The target is an SMI1/KNR4 family protein.

Target sequence: MNMRAKNTRETITRASALPFAETYKPCDTDQLEKFIDRLITSGHGWSDEITDFLTISNGFFYNGIYVYSLGSDETPDFMDMITANLQWDIADRLPGCVMFGRSDEEVYVYNQPENKFQILDLTGWDEYYAFDTMNELLEFVISERI

Starting antibody Fv, with its heavy chain (HC) and light chain (LC) each numbered sequentially: VH: QVQLQESGPGLVKPSETLSLTCTVSGFSDNSKAIHWVRQAPGKGLEWLGVISYAGMTDYNTPFTSRLTISVDTSKNQFSLKLSSVTAADTAVYYCARWRQMLLLHWGQGTLVTVSS VL: EIVLTQSPDFQSVTPKEKVTITCRASQSVHGRLHWYQQKPDQSPKLLIKHATTLQSGIPSRFSGSGSGTDFTLTINSLEAEDAATYYCQQTIKAPLTFGQGTKLEIK

Structure prediction before any mutation:
């Protein structure tokens, strides 16, 4: 297990103990490939860190925070990553980015051109915070909701 | 099949502690939370709090000083204690299982009457 | 705290009529809004989850709509067995809250 995958699993394990948390069945990376290709072809970015997350939990919910699922047969449609990126027109609004999660006031994106994970304001799409890793972003947003 | 069953005394004296148990069966995974909800006679539903299977809790604000929710994972039993009860605490008490971001499975409820 | 306000509080209705119950949230619940039916001496029964999704085993005359803050439960062609109290509930964030209830009676 590489260090990135170990850190992600530890974060999800800790978060899953929280009373409103919900995790979902892991997704096989082979099954994700067609959905990832569809996102990339549509003008979005992708990070292997998002793949690492989805292969541990394909989607995540905690007290108003979502990490979107990809190709899931068990999460509600509003948690589908492709649907969310279409609804918010991310390919046009933020070329080369992918929205991988959100809260009621914020969006969580991977910005491939700048190679960073960002928390953006939902209304104005201004950057509030930037992180080097998805795990750091998730630790930050989860800790604010404890 | 997930099943939840509340149990406890039907009568509690004022100023004493109300103590209830929720026994859960049919769980195939141990990561799900149990919530407590009550309903005073003729009134609406009131969320009391939640405990995760790991023992982490969150309580509705009016109850933070009087409510304790706990879990015994060896018995799949969840307990509620409400201290310093008054007649206002007379209600049917439900436990319910969190799944799919909602309270999916409910017990049948148990009436607790607070009376001298 | 997210307050849910239902309308009406009470309605007397004739069988086979269409019934509409509304639920308004004090802030967006992102469709994490659920509808329950409760008959006397019974626990609440889930009808609609996540605003629009019919729970397994619930008759198709029940439907839900809405998003954000404004939600509607509709009963198309009311039946006598639908006499009950109906509650909306949000689960987007703690504390979990319910509407005050809507009691339906058959005329």
């Amino acid at each position: 297990m590489n260090m990135r995958a170990k850190n992600t699993r530890e974060t999800i394990t800790r978060a899953s103990a929280l009373p409103f948390a919900e995790t979902y069945k892991p997704c096989d990376t082979d099954q994700l490939e067609k959905f990832i290709d569809r996102l990339i072809t549509s003008g979005h970015g992708w990070s292997d860190e998002i793949t690492d997350f989805l292969t541990i939990s394909n989607g995540f919910f905690y007290n108003g925070i979502y990490v979107y699922s990809l190709g899931s047969d068990e999460t509600p449609d509003f948690m589908d990553m492709i649907t969310a990126n279409l609804q918010w027109d991310i390919a046009d609004r933020l070329p080369g980015c992918v929205m991988f999660g959100r809260s009621d006031e914020e969006v969580y994106v991977y910005n491939q051109p700048e190679n960073k994970f960002q928390i953006l304001d939902l209304t104005g799409w201004d950057e509030y915070y930037a992180f080097d890793t998805m795990n750091e972003l998730l630790e930050f947003v989860i800790s604010e909701r404890i | 099949q997930v099943q939840l069953q509340e149990s406890g005394p039907g009568l509690v004296k004022p100023s004493e502690t109300l103590s209830l148990t929720c026994t859960v069966s049919g769980f195939s995974d141990n990561s799900k939370a149990i919530h407590w909800v009550r309903q005073a006679p003729g009134k609406g539903l009131e969320w009391l709090g939640v405990i995760s299977y790991a023992g982490m809790t969150d309580y509705n604000t009016p109850f933070t000083s009087r409510l304790t929710i706990s879990v015994d994972t060896s018995k799949n039993q969840f307990s509620l204690k409400l201290s310093s009860v008054t007649a206002a605490d007379t209600a049917v008490y439900y436990c319910a299982r969190w799944r799919q971001m909602l309270l999916l499975h409910w017990g049948q409820g148990t009436l607790v009457t607070v009376s001298s | 705290e997210i307050v849910l306000t239902q309308s009406p509080d009470f309605q007397s209705v004739t069988p086979k009529e269409k019934v509409t119950i509304t639920c308004r949230a004090s802030q967006s619940v992102h469709g994490r809004l659920h509808w329950y039916q409760q008959k006397p001496d019974q626990s609440p029964k889930l009808l609609i989850k996540h605003a629009t999704t019919l729970q397994s085993g619930i008759p198709s005359r029940f439907s839900g709509s809405g998003s954000g803050t404004d939600f509607t439960l509709t009963i198309n062609s009311l039946e006598a067995e639908d006499a009950a109290t109906y509650y909306c509930q949000q689960t987007i964030k703690a504390p979990l809250t319910f509407g005050q209830g809507t009691k339906l009676e058959i005329k």

None of these binders has been made or tested; their structures and binding effects are all computed predictions.

Step 1 combines HC Ser52Gly, HC Thr57Arg and LC Leu96Asn, which together are expected to weaken the complex. The HC positions lie in CDR-H2 and the LC position in CDR-L3. Neither this variant nor the start can be placed reliably on the target, so contacts offer no explanation. The start remains the working design, the best so far and the basis for the next step.

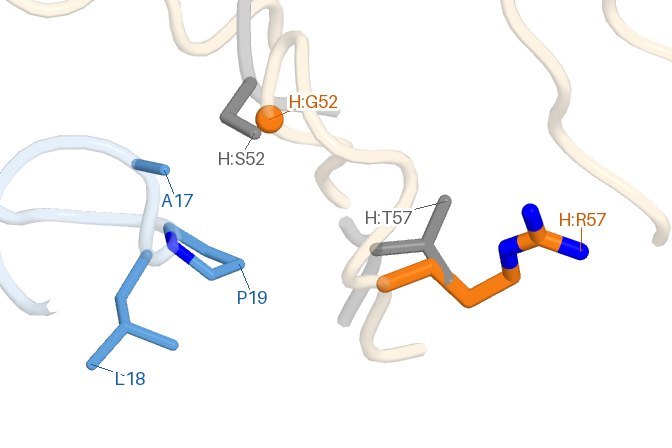
HC Ser52Gly and Thr57Arg beside target Ala17, Leu18 and Pro19, with old side chains gray, new ones orange and target residues blue. Only one of the repeated predictions is pictured each time, with dashes for its possible hydrogen bonds; only those that persist from model to model count as bonds in the text.

Step 2 tries HC Ser52Leu alone, and its predicted effect on binding is unfavorable. A small hydroxyl side chain gives way to a bulky hydrophobic one, but without a dependable model of the complex we cannot tell which property matters. Serine stays.

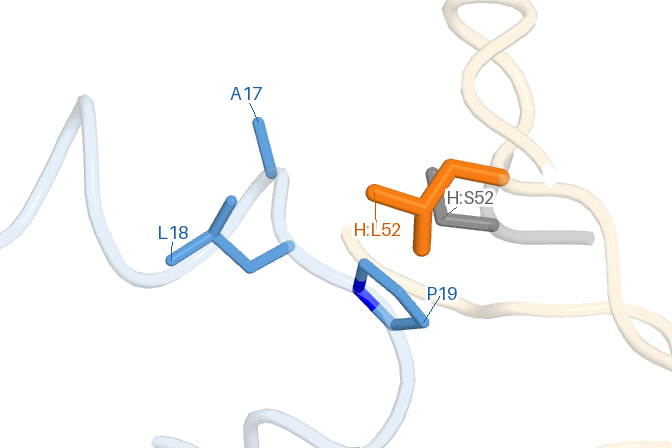
HC Ser52Leu with target Ala17, Leu18 and Pro19.

In step 3, HC Ala54Met, HC Met101Leu and LC His50Trp together likely disfavor complex formation. They enlarge side chains in CDR-H2 and CDR-L2 and introduce branching in CDR-H3. The binding geometry is still unresolved, so no single substitution can be blamed, and none is kept.

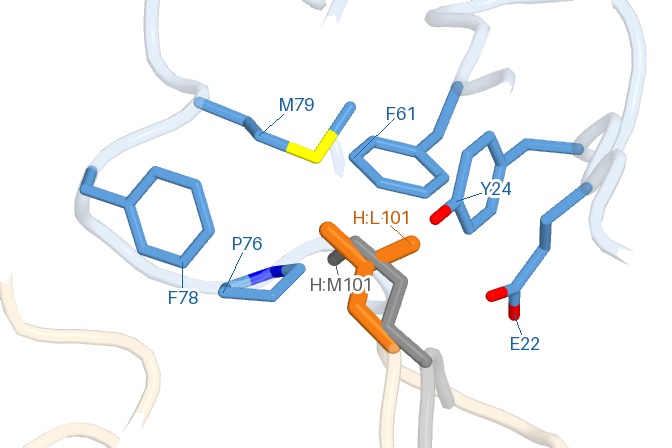
HC Met101Leu among target Glu22, Phe61, Pro76, Phe78 and Met79.

Step 4, LC Arg32Met in CDR-L1, is predicted to make the binder far more potent at binding than the working design. The complex now has a well-defined arrangement, with the methionine against target Phe61 and Phe78. A long, positively charged side chain is probably costly to bury in this aromatic patch, and a neutral one avoids that cost. The substitution is carried forward.

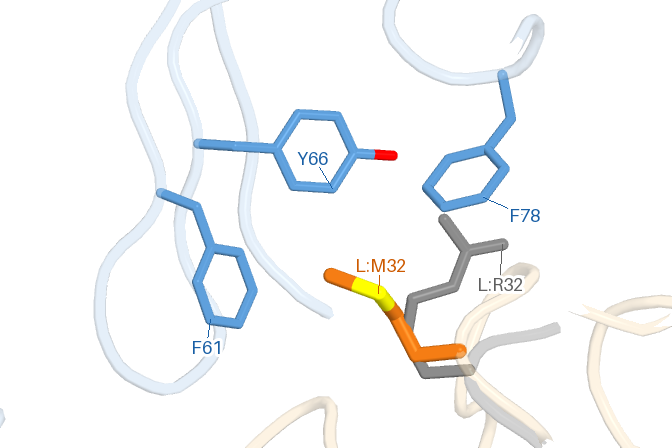
LC Arg32Met with target Phe61, Tyr66 and Phe78.

Step 5 is HC Gln100Glu in CDR-H3: essentially no change in predicted binding. The glutamine hydrogen-bonds to target Glu22 through its backbone, whereas the glutamate only grazes that residue. The side chain itself seems to contribute little, and glutamine is retained.

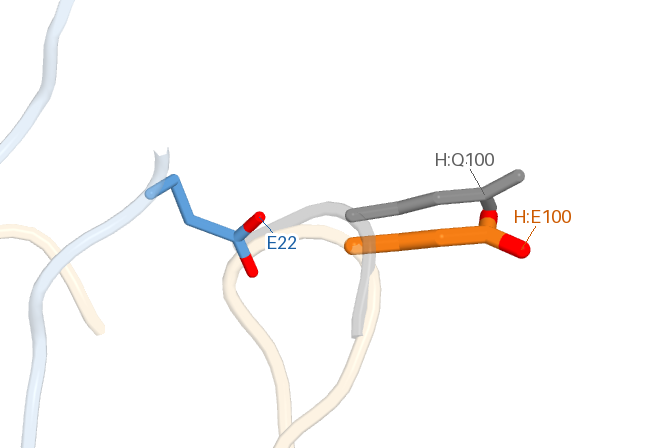
HC Gln100Glu beside target Glu22.

With HC Val50Tyr, HC Met101Val and LC Gly31Trp in step 6, the binder is expected to grip the target far worse. In the working design, HC Val50 of CDR-H2 rests on target Pro19 and Phe20, while LC Gly31 of CDR-L1 just brushes target Phe78. HC Met101 lies against target Phe61, Pro76 and Met79, and its backbone hydrogen-bonds to target Glu22. The variant has no reliable placement. The new rings may crowd the interface, or valine may lack methionine's reach, but these effects cannot be separated. All three substitutions are dropped.

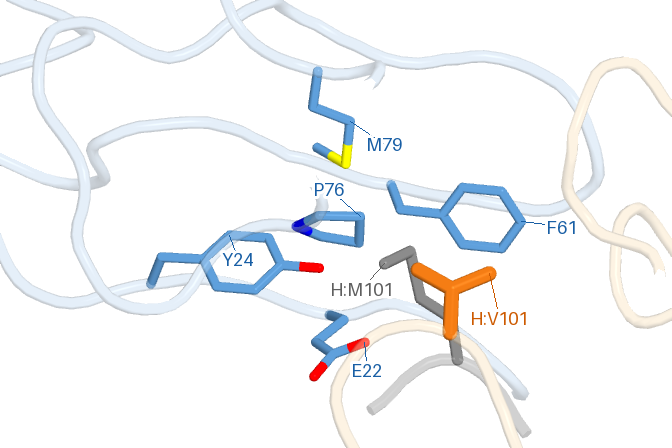
HC Met101Val among target Glu22, Tyr24, Phe61, Pro76 and Met79.

For step 7, note that HC Met56Ile in CDR-H2 is expected to leave the complex about as stable as before. Isoleucine preserves the packing against target Ala17 and Leu18 and adds target Pro19. Elsewhere, LC Lys93 no longer sits near the like-charged target Arg145. These apparent gains bring no clear benefit, so the working design is unchanged.

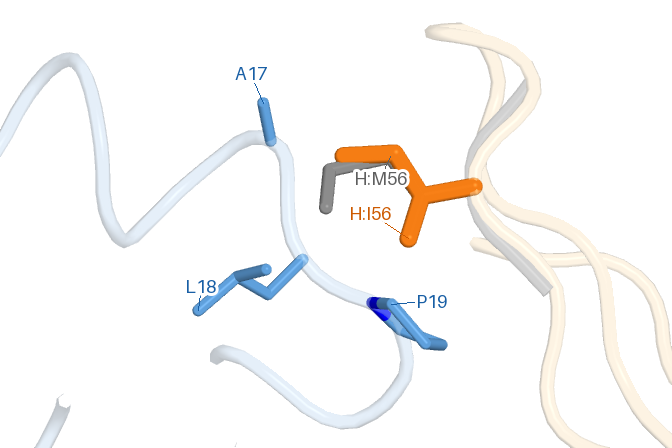
HC Met56Ile with target Ala17, Leu18 and Pro19.

Step 8 makes LC Lys93Glu in CDR-L3, and the computed effect on binding is roughly neutral. Lysine packs against target Asn63 and forms a salt bridge with target Asp104, but lies close to target Arg145. Glutamate gives up the first two contacts and pairs with the arginine. Because the target presents both charges here, the reversal seems to exchange one partner for another. Lysine stays.

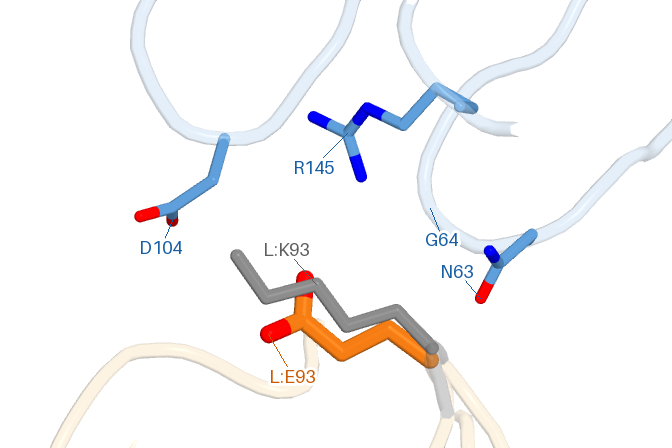
LC Lys93Glu with target Asn63, Gly64, Asp104 and Arg145.

In step 9, HC Arg99Pro in CDR-H3 likely disfavors complex formation strongly. The arginine makes only marginal contact with target Glu22, so losing that hardly explains why the variant has no trustworthy binding geometry. Proline restricts the backbone and removes its amide hydrogen, which may distort the loop carrying HC Met101. It is not adopted.

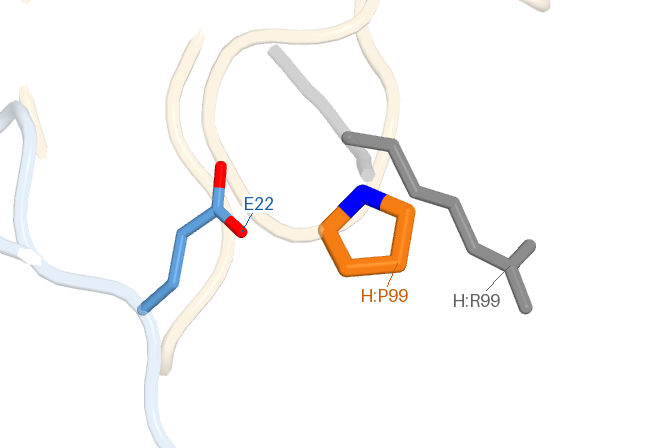
HC Arg99Pro beside target Glu22.

Step 10 combines HC Ser52Gly, Met56Thr and Asp58Glu, which are predicted to render the binder far less potent at binding. Beforehand, HC Ser52 hydrogen-bonds to the backbone of target Ala17, HC Met56 covers target Ala17 and Leu18, and HC Asp58 touches target Phe20. Afterward, the complex cannot be modelled with confidence. Removing a hydroxyl, shrinking a hydrophobic side chain and lengthening an acidic one could each loosen the fit of CDR-H2. The set is discarded.

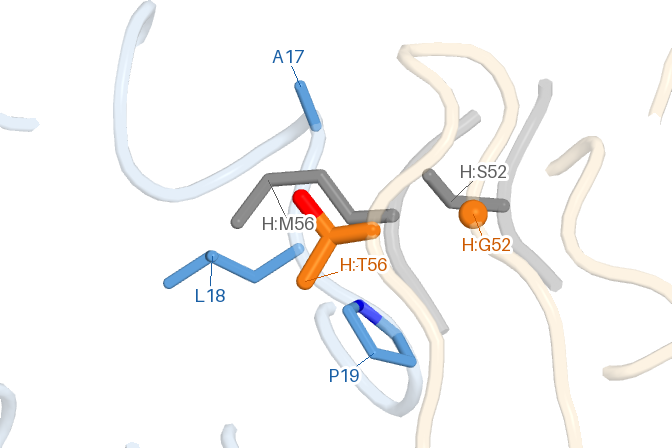
HC Met56Thr and Ser52Gly with target Ala17, Leu18 and Pro19.

Step 11 is LC His30Ile in CDR-L1: a far better binder, by prediction. Histidine both hydrogen-bonds to and packs against target Tyr66 and Arg102. Isoleucine loses the hydrogen bonds, keeps the packing and also reaches target Phe78. Interface hydrogen bonds must repay the cost of shedding water, so broader nonpolar contact is plausibly worth more here. Isoleucine joins the working design.

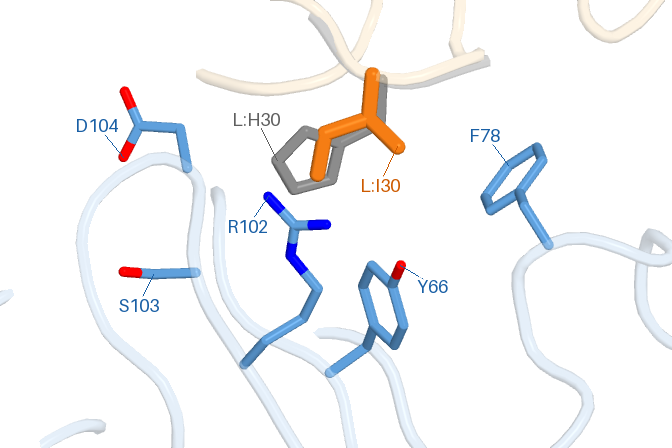
LC His30Ile with target Tyr66, Phe78 and Arg102.

With HC Arg99Tyr in step 12, the modelled grip is about the same. In the current working design, the arginine forms a salt bridge with target Glu22. Tyrosine scarcely reaches that glutamate, but HC Trp98 gains a hydrogen bond to it, perhaps in compensation. This tolerance supports a backbone explanation for the proline result. Tyrosine is not carried forward.

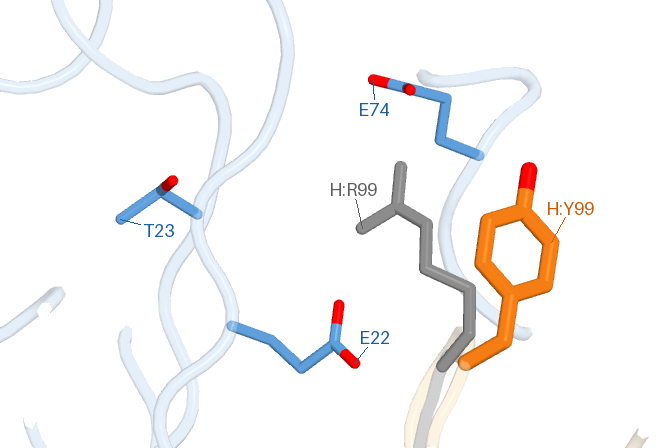
HC Arg99Tyr with target Glu22, Thr23 and Glu74.

In step 13, LC Ile92Asn in CDR-L3 is expected to strengthen the complex. The backbone-to-backbone hydrogen bond with target Gly64 persists, and asparagine adds a hydrogen bond to target Tyr66. Elsewhere, HC Met101 gains packing against target Glu22, while LC Lys93 loses its packing against target Asn63. A polar partner for the tyrosine is a reasonable explanation for the gain, and asparagine is kept.

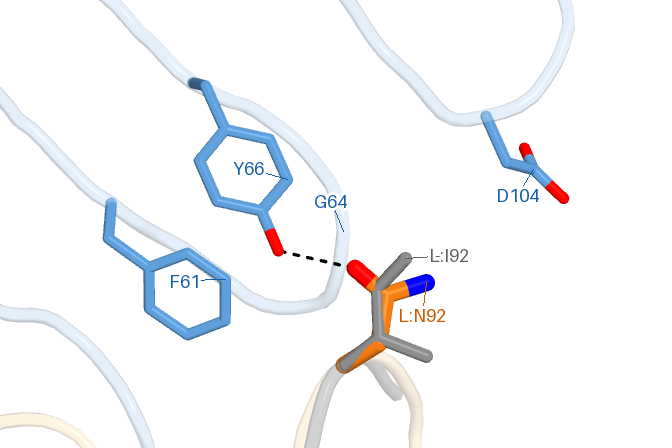
LC Ile92Asn with target Phe61, Gly64, Tyr66 and Asp104.

Step 14 brings together HC Met56Ile, HC Arg99Asp and LC Met32Asn, and their predicted effect is favorable. HC Ile56 again adds contact with target Pro19. HC Asp99 replaces the salt bridge to target Glu22 with a nearby like charge, but HC Lys32 in CDR-H1 now pairs with that glutamate. LC Asn32 trades methionine's packing against target Phe61, Tyr66 and Phe78 for a hydrogen bond to the tyrosine, while HC Met101 picks up target Phe78.

Other residues thus appear to cover some of the lost contacts, and LC position 32 seems not to require a hydrophobic side chain. All three substitutions are carried forward, though none can be credited individually.

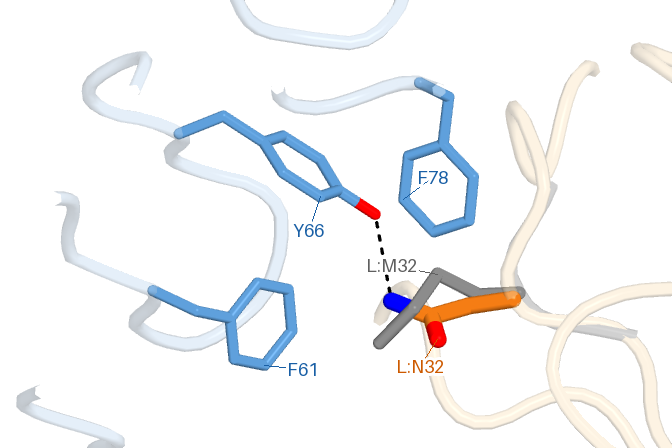
LC Met32Asn with target Phe61, Tyr66 and Phe78.

In step 15, LC Leu96Ala likely leaves complex formation about the same. Both side chains touch target Phe20, suggesting that leucine's bulk is dispensable. HC Asp58 loses its contact with that ring, while HC Trp98 gains a hydrogen bond to the backbone of target Ala21. Leucine is retained.

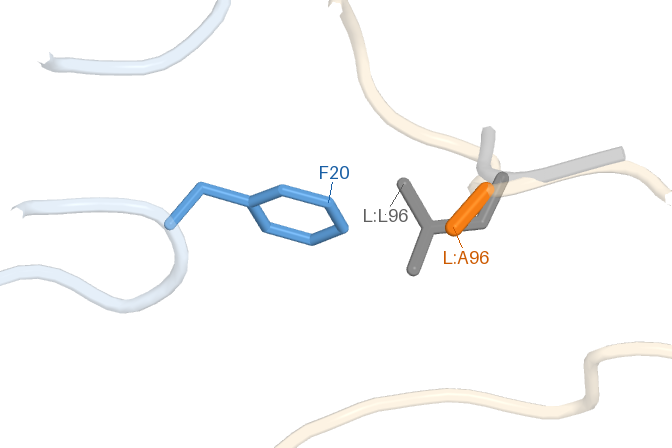
LC Leu96Ala beside target Phe20.

The best design overall is the one from step 14, with a confidently modelled interface and far better predicted binding than the start. It differs from the start by HC Met56Ile and Arg99Asp, and by LC His30Ile, Arg32Asn and Ile92Asn.

Final sequence: VH: QVQLQESGPGLVKPSETLSLTCTVSGFSDNSKAIHWVRQAPGKGLEWLGVISYAGITDYNTPFTSRLTISVDTSKNQFSLKLSSVTAADTAVYYCARWDQMLLLHWGQGTLVTVSS VL: EIVLTQSPDFQSVTPKEKVTITCRASQSVIGNLHWYQQKPDQSPKLLIKHATTLQSGIPSRFSGSGSGTDFTLTINSLEAEDAATYYCQQTNKAPLTFGQGTKLEIK

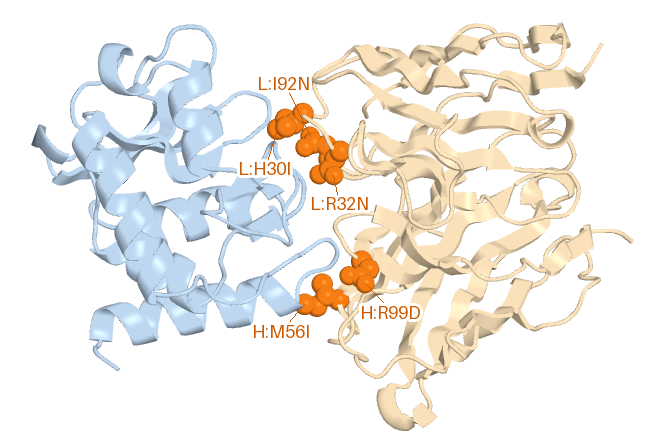
The whole final complex, with the target pale blue, the binder pale orange and side chains that differ from the start as orange spheres.

For this target, the predictions favor uncharged side chains facing its Phe61, Tyr66 and Phe78. The largest gains come from replacing arginine at LC position 32 and placing isoleucine at LC position 30. HC Met101 and LC His50 add packing on this patch, while LC Asn32 and Asn92 offer hydrogen bonds to target Tyr66.

The favored design also surrounds target Phe20 with HC His35, Trp47, Val50, Asp58 and Trp98, together with LC Ala94 and Leu96. Nearby, target Ala17 to Pro19 appear to suit a small hydrogen-bonding serine at HC position 52 and either methionine or isoleucine at HC position 56. Target Glu22 is held by HC Lys32, HC Trp98 and the CDR-H3 backbone.

The predictions tolerate either charge at LC position 93 and varied side chains at HC position 99. They argue against proline at HC position 99 and leucine at HC position 52. On the weaker evidence of combined substitutions, they also discourage glycine at HC position 52, shortening HC Met101, and large aromatics at HC position 50 or LC positions 31 and 50.